# Substitutions in a nanobody against a bacterial GIY-YIG nuclease family protein

The target was a GIY-YIG nuclease family protein from bacteria.

Target sequence: MTETRLEGPFRLTVDEIDSAIGAKTAGTFAIGHVDHLGRFVVQHVGRSDSDLRAQLRNKIGAEPYFKHLCFGTPKEAFEKECELFHAFQPPGNFLHPERPPGTDWKCPCCLVMSFRR

Starting nanobody, numbered sequentially along the chain: ELQLVESGGGLVQAGGSLTVSCAASGFTFSLWSMGWSRQAPGKERELVAMISYSGNTLYADTVEGRFTISRDNAKNTLYLQMNSLKPEDTAMYYCVAIYAVIDFVDGGVSEYWGQGTQVTVSG

A model of the two together, with the target as the first chain:
Amino acid sequence: MTETRLEGPFRLTVDEIDSAIGAKTAGTFAIGHVDHLGRFVVQHVGRSDSDLRAQLRNKIGAEPYFKHLCFGTPKEAFEKECELFHAFQPPGNFLHPERPPGTDWKCPCCLVMSFRR
Amino acid sequence: ELQLVESGGGLVQAGGSLTVSCAASGFTFSLWSMGWSRQAPGKERELVAMISYSGNTLYADTVEGRFTISRDNAKNTLYLQMNSLKPEDTAMYYCVAIYAVIDFVDGGVSEYWGQGTQVTVSG
Repeated sequence: MTETRLEGPFRLTVDEIDSAIGAKTAGTFAIGHVDHLGRFVVQHVGRSDSDLRAQLRNKIGAEPYFKHLCFGTPKEAFEKECELFHAFQPPGNFLHPERPPGTDWKCPCCLVMSFRR
Repeated sequence: ELQLVESGGGLVQAGGSLTVSCAASGFTFSLWSMGWSRQAPGKERELVAMISYSGNTLYADTVEGRFTISRDNAKNTLYLQMNSLKPEDTAMYYCVAIYAVIDFVDGGVSEYWGQGTQVTVSG
């Protein structure tokens, strides 16, 4: 199963980021490219706890495209980031997503075996 | 058929240098992200370095500044230059190829590993 509910792909440019994401919000993203069959090939996943637009703007130039999903809470963004990390094993992600200090959040997927860990 | 064949491992003294290589065939090398993973006896596998299809690199903190990953798309070859080697770098080093497609009917992760090449660093 590979359906993520992420929106996109969009070009990783200021104009497309601002058009796709209307406000400061928590959210989760994947960046990558589109192959010759039109498929999104993921290279790196991440999140922002507060400003997904700013986080994606910092990635401009790293990959040509992004996919994203906005959330009302940073916990939801963290859980989605964990889901993508475990499901797709992106080559640009060496370490499991970290929760912010002082939270008791848990990865919903850590009991699932991963070929990388 | 996809094949990844590592070479260049061996015995080296601490502080020395070594280059390992991975010859790839059976796929369009230039379109895949490539990397090196290592496993010492009794330890978990550890990603060491990755290089994307476009040449962007990432390193584990334990090797950053000492190891350099590179690729030669014309020769379908992946390299790892290892400098300032330490006994804790002793491990089997595996070449890894990754292609992960999301939100597509035939999507998923394609991941292939070579058989490995042994690097042993003696004090």

All structures and binding effects were computed rather than measured, and may be mistaken.

## 1. Tyrosine 53 to serine and isoleucine 98 to lysine

Computed binding was essentially unaltered by these substitutions, and neither was kept. In the binder's CDR2 loop, Tyr53 had rested against target His33 and Gln43 and hydrogen-bonded to Glu63. Ser53 bonded to His33 while binder Ser54 took over the Glu63 bond, perhaps compensating for the missing ring. Lys98, in CDR3, lay against target Pro91.

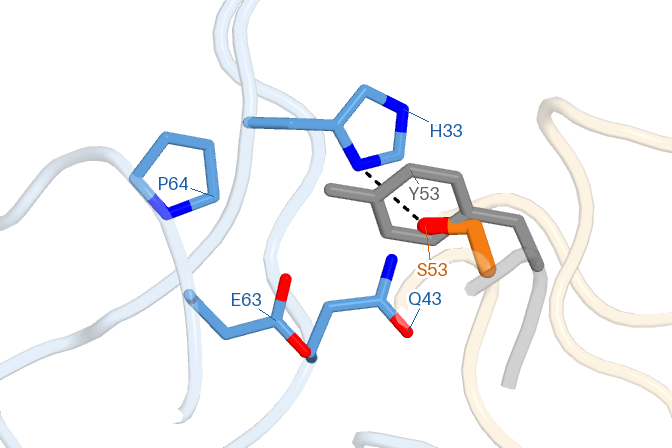
Tyrosine 53 (gray) to serine (orange), with target His33, Gln43, Glu63 and Pro64 in blue. Each close-up shows one of several predicted models, with close polar atoms joined by dashes; the text goes by what most predictions agree on, which may be fewer bonds.

## 2. Tyrosine 99 to valine and isoleucine 102 to valine

Owing to these CDR3 substitutions, the predicted interaction was severely undermined. Tyr99 had hydrogen-bonded to target Asp35 and contacted Val41, while Ile102 sat among target Thr4, Phe40, Val42, Lys67 and Phe88. The variant could not be placed reliably, possibly because valines filled these sites poorly.

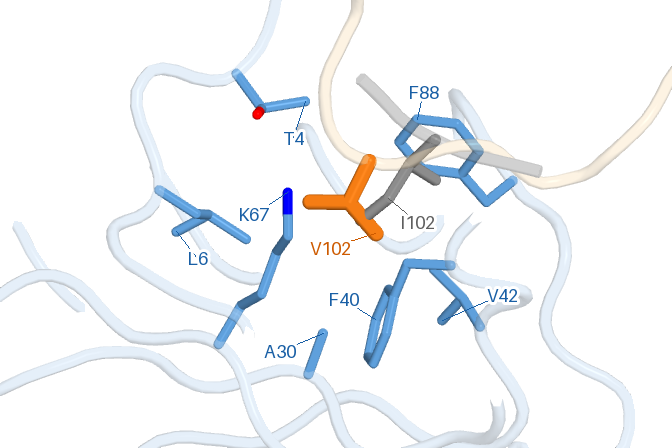
Isoleucine 102 to valine, among target Phe40, Val42 and Phe88.

## 3. Aspartate 103 to glutamine and phenylalanine 104 to glutamine

Against the best design so far, this variant was predicted to bind far more weakly. Asp103 had formed hydrogen bonds with target Thr4 and a salt bridge with Lys67, and Phe104 had leaned on target Arg39. No dependable complex emerged; losing the charge, the ring or both may have mattered in this design.

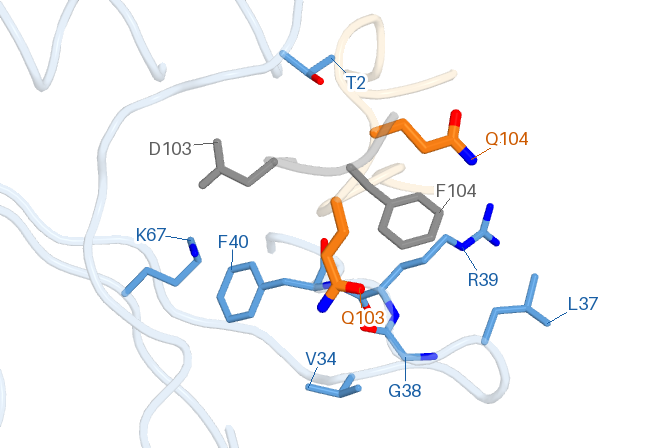
Aspartate 103 and phenylalanine 104 to glutamine, overlaid on the earlier pose near target Arg39 and Lys67.

## 4. Serine 33 to arginine and valine 101 to threonine

Much weaker binding was computed for this pair. Ser33, in CDR1, had hydrogen-bonded to target Gln43 beside Pro91, and Val101 had touched target Arg39. Arginine may have crowded the serine's site, although the variant's placement was uncertain.

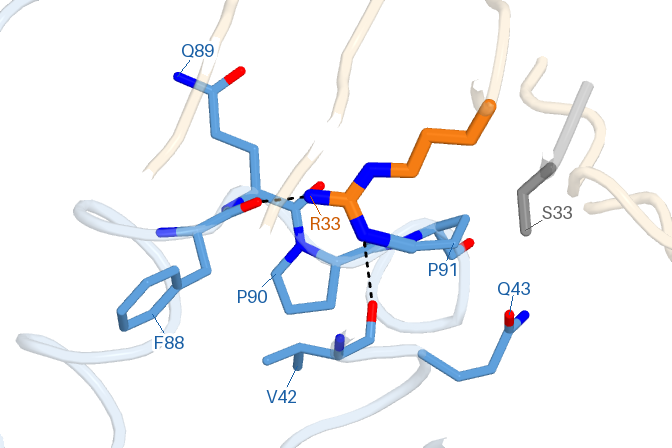
Serine 33 to arginine, beside target Gln43 and Pro91.

## 5. Asparagine 56 to arginine

With this substitution, the modelled interaction was reinforced, and Arg56 was carried forward. Asn56 had only grazed target Ala62 and Glu63, whereas arginine settled against Ala62. Its length probably helped CDR2 reach this target loop, where a positive charge would also complement Glu63.

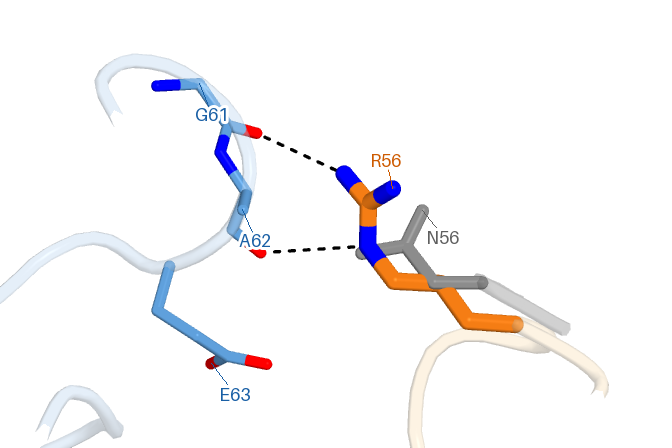
Asparagine 56 to arginine, near target Gly61, Ala62 and Glu63.

## 6. Serine 33 to aspartate and glycine 108 to isoleucine

Compared with the Arg56 design, this variant was expected to bind far more weakly. Its binding position was unresolved. Since Gly108 had scarcely reached target Phe88, the likelier cause was the charge replacing Ser33 beside target Gln43 and Pro91.

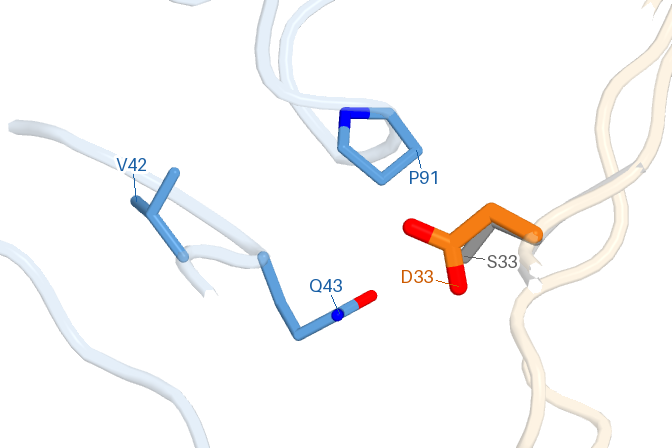
Serine 33 to aspartate, overlaid on the earlier pose near target Gln43 and Pro91.

## 7. Isoleucine 98 to aspartate and isoleucine 102 to serine

The computation gave far weaker binding for this pair, with no reliable complex. Ile98 had merely brushed target Gln89, but Ile102 had occupied a largely hydrophobic site that a small, polar serine would probably fill badly.

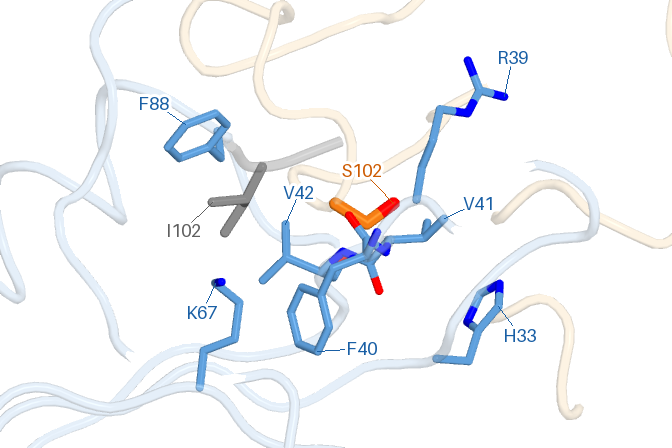
Isoleucine 102 to serine, overlaid on the earlier pose among target Phe40, Val42 and Phe88.

## 8. Tyrosine 99 to glycine and isoleucine 102 to valine

These substitutions greatly undermined the predicted interaction and left its geometry uncertain. Glycine offered no side chain to target Asp35 or Val41, and valine offered less bulk to target Phe40 and Val42. As in variant 2, the two effects could not be separated.

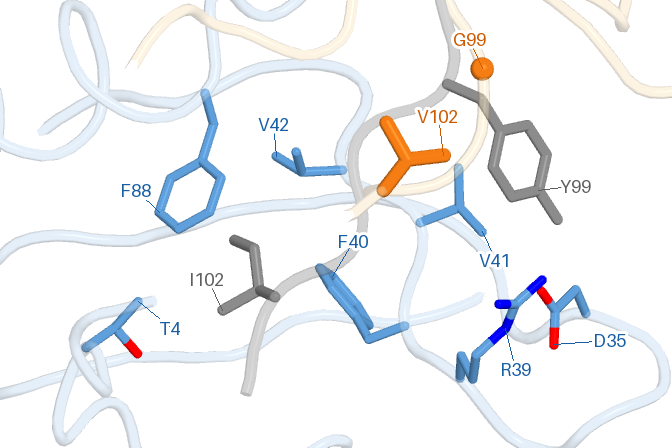
Tyrosine 99 to glycine and isoleucine 102 to valine, overlaid on the earlier pose near target Asp35, Val41 and Phe88.

## 9. Tyrosine 59 to tryptophan and aspartate 103 to tyrosine

Relative to the best design so far, this variant bound much more weakly in the prediction and lacked a trustworthy orientation. Tyr59 had only skimmed target Phe94. A bulky, neutral Tyr103 plausibly disrupted the aspartate's bonds to target Thr4 and Lys67, though the tryptophan may have contributed.

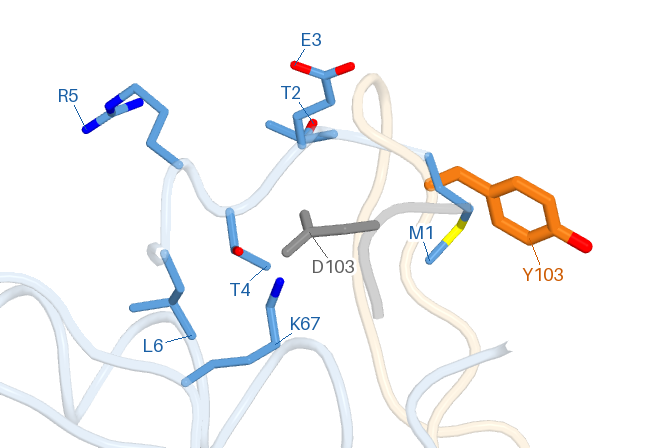
Aspartate 103 to tyrosine, overlaid on the earlier pose near target Thr4 and Lys67.

## 10. Serine 33 to arginine and tyrosine 99 to glutamine

Computed binding fell sharply for this pair, and no convincing complex was obtained. Both original residues had made hydrogen bonds, to target Gln43 and Asp35 respectively. The replacements were also polar, suggesting that size and shape mattered too.

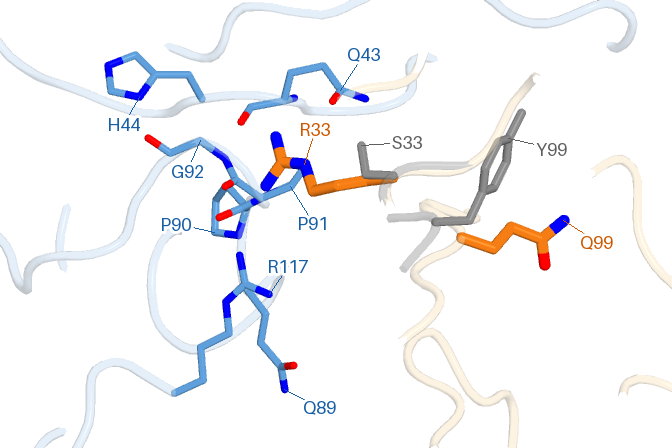
Serine 33 to arginine and tyrosine 99 to glutamine, overlaid on the earlier pose near target Gln43 and Pro91.

## 11. Tyrosine 53 to arginine and valine 101 to isoleucine

Due to these substitutions, the modelled interaction was badly undermined. Tyr53 had hydrogen-bonded to target His33 and Glu63, and Val101 had adjoined target Arg39. A longer side chain may have fitted poorly at either site, but the structure was too uncertain to tell.

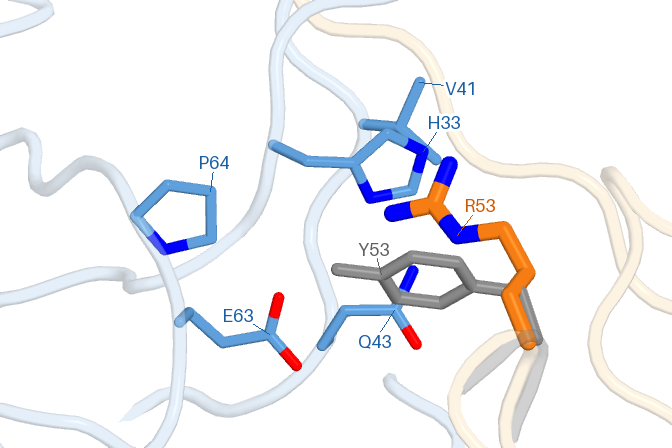
Tyrosine 53 to arginine, overlaid on the earlier pose near target His33, Gln43 and Glu63.

## 12. Isoleucine 98 to arginine and valine 105 to asparagine

This variant was predicted to bind more tightly than the best design so far, and both substitutions were kept. Where Ile98 had hardly met target Gln89, Arg98 lay against it and hydrogen-bonded to the backbone of target Phe88. Val105 had lacked a steady partner, whereas Asn105 contacted target Arg5 and bonded through its own backbone to Thr4.

Together these gains apparently outweighed the loss of binder Ser33's bond to target Gln43 and binder Asp103's salt bridge to target Lys67.

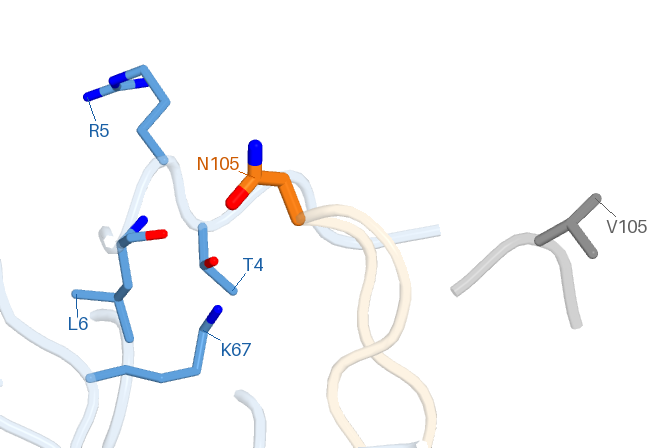
Valine 105 to asparagine near target Thr4 and Arg5, with the old binder overlaid on the new pose.

## 13. Tyrosine 53 to glutamate and serine 54 to isoleucine

Far weaker binding was computed for this pair, without a dependable placement. Ser54 had made no lasting contact, so suspicion fell on Glu53, which removed the ring from target His33 and Gln43 and may have repelled target Glu63.

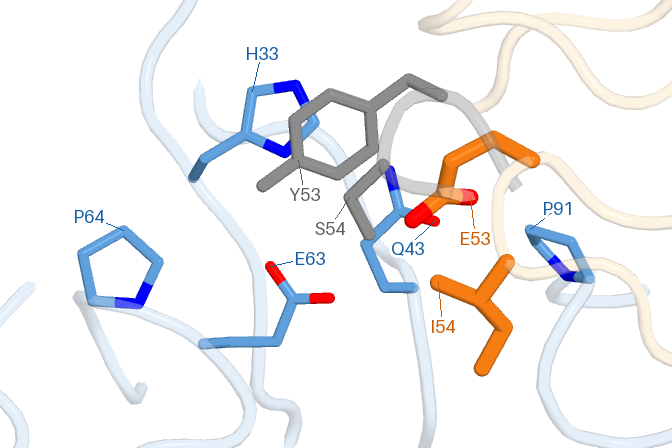
Tyrosine 53 to glutamate and serine 54 to isoleucine, near target His33, Gln43 and Glu63.

## 14. Phenylalanine 104 to glycine and glycine 108 to isoleucine

These substitutions reinforced the predicted interaction, and both were retained. Their own contacts did not explain why: Phe104 no longer had a steady partner, Gly104 only grazed target Lys67, and position 108 remained marginal to target Phe88. Binder Asn105 did gain hydrogen bonds to target Glu3 and the Arg5 backbone, perhaps because CDR3 adjusted its shape.

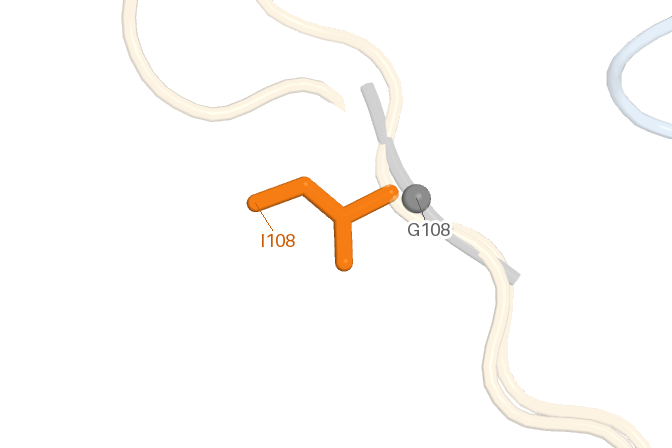
Glycine 108 to isoleucine, with no target residue near enough to be drawn.

## 15. Aspartate 103 to glutamine

This variant and the best design so far were expected to bind about equally, so Asp103 stayed. Either residue simply rested against target Arg39. The aspartate's earlier bonds to target Thr4 and Lys67 were already gone, which probably made its charge dispensable here.

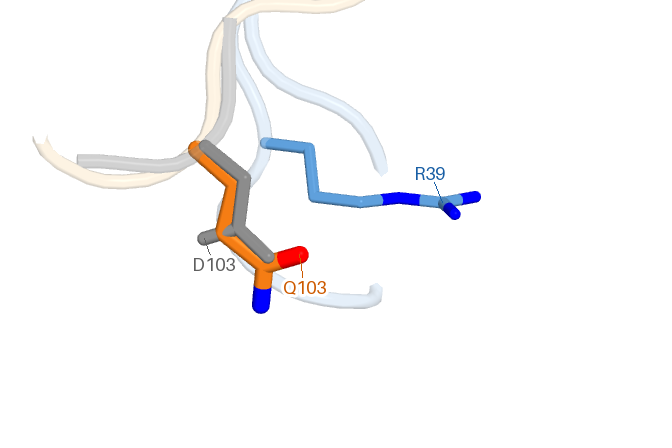
Aspartate 103 to glutamine, beside target Arg39.

## 16. Serine 52 to tyrosine and arginine 98 to leucine

Computed binding was much weaker for this pair. Tyr52 kept the serine's contact with target Pro91, but Leu98 lost the arginine's contact with Gln89. Binder Tyr53 also lost its bond to target Glu63, and binder Arg56 left target Ala62, suggesting that the added ring displaced CDR2.

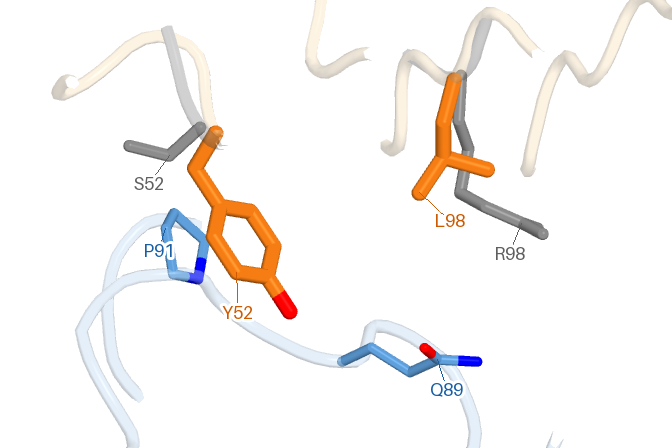
Serine 52 to tyrosine and arginine 98 to leucine near target Gln89 and Pro91, with the old binder overlaid on the new pose.

## 17. Leucine 58 to phenylalanine and tyrosine 99 to glutamate

Owing to these substitutions, the modelled interaction was strongly undermined. Leu58 had spanned target Gly92, Asn93 and Phe94, whereas Phe58 met only Phe94. Glu99 formed a salt bridge with target Arg39 but lay close to the likewise negative Asp35, a probable source of repulsion. Binder Arg56 also lost its hold on target Ala62 and Glu63.

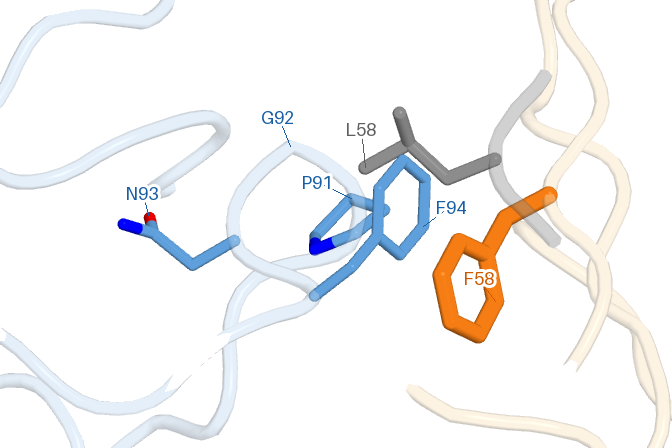
Leucine 58 to phenylalanine, beside target Gly92, Asn93 and Phe94.

## The best design and what the predictions favored

Variant 14 was the best overall, with far stronger predicted binding than the start. It carried Arg56, Arg98, Gly104, Asn105 and Ile108.

Final sequence: ELQLVESGGGLVQAGGSLTVSCAASGFTFSLWSMGWSRQAPGKERELVAMISYSGRTLYADTVEGRFTISRDNAKNTLYLQMNSLKPEDTAMYYCVARYAVIDGNDGIVSEYWGQGTQVTVSG

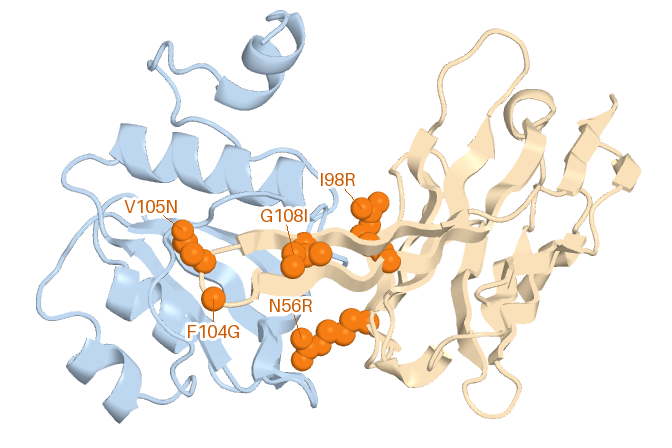
The final complex, with the target pale blue, the binder pale orange and side chains that differ from the start as orange spheres.

The predictions favored a CDR3 whose backbone paired with a target strand, binder Ala100 with Val42 and binder Ile102 with Phe40. They favored a hydrophobic isoleucine at 102, a tyrosine at 99 reaching target Asp35 and Val41, and Arg98 together with Asn105, which engaged target Gln89 and the target's N-terminal segment respectively. Gly104 and Ile108 helped as a pair, after which position 103 tolerated glutamine.

Elsewhere, the preferred binder had a long, positive Arg56 beside target Ala62 and Glu63, a neutral hydrogen-bonding residue at 53, and small serines at 33 and 52 against target Pro91. Binder Leu47, Met50, Leu58 and Ala60 gave target Phe94 a nonpolar surface.

Although the evidence came from paired substitutions, the predictions argued against bulk or charge at 33, a large ring at 52, charged residues at 53, replacing Tyr99 and shrinking Ile102.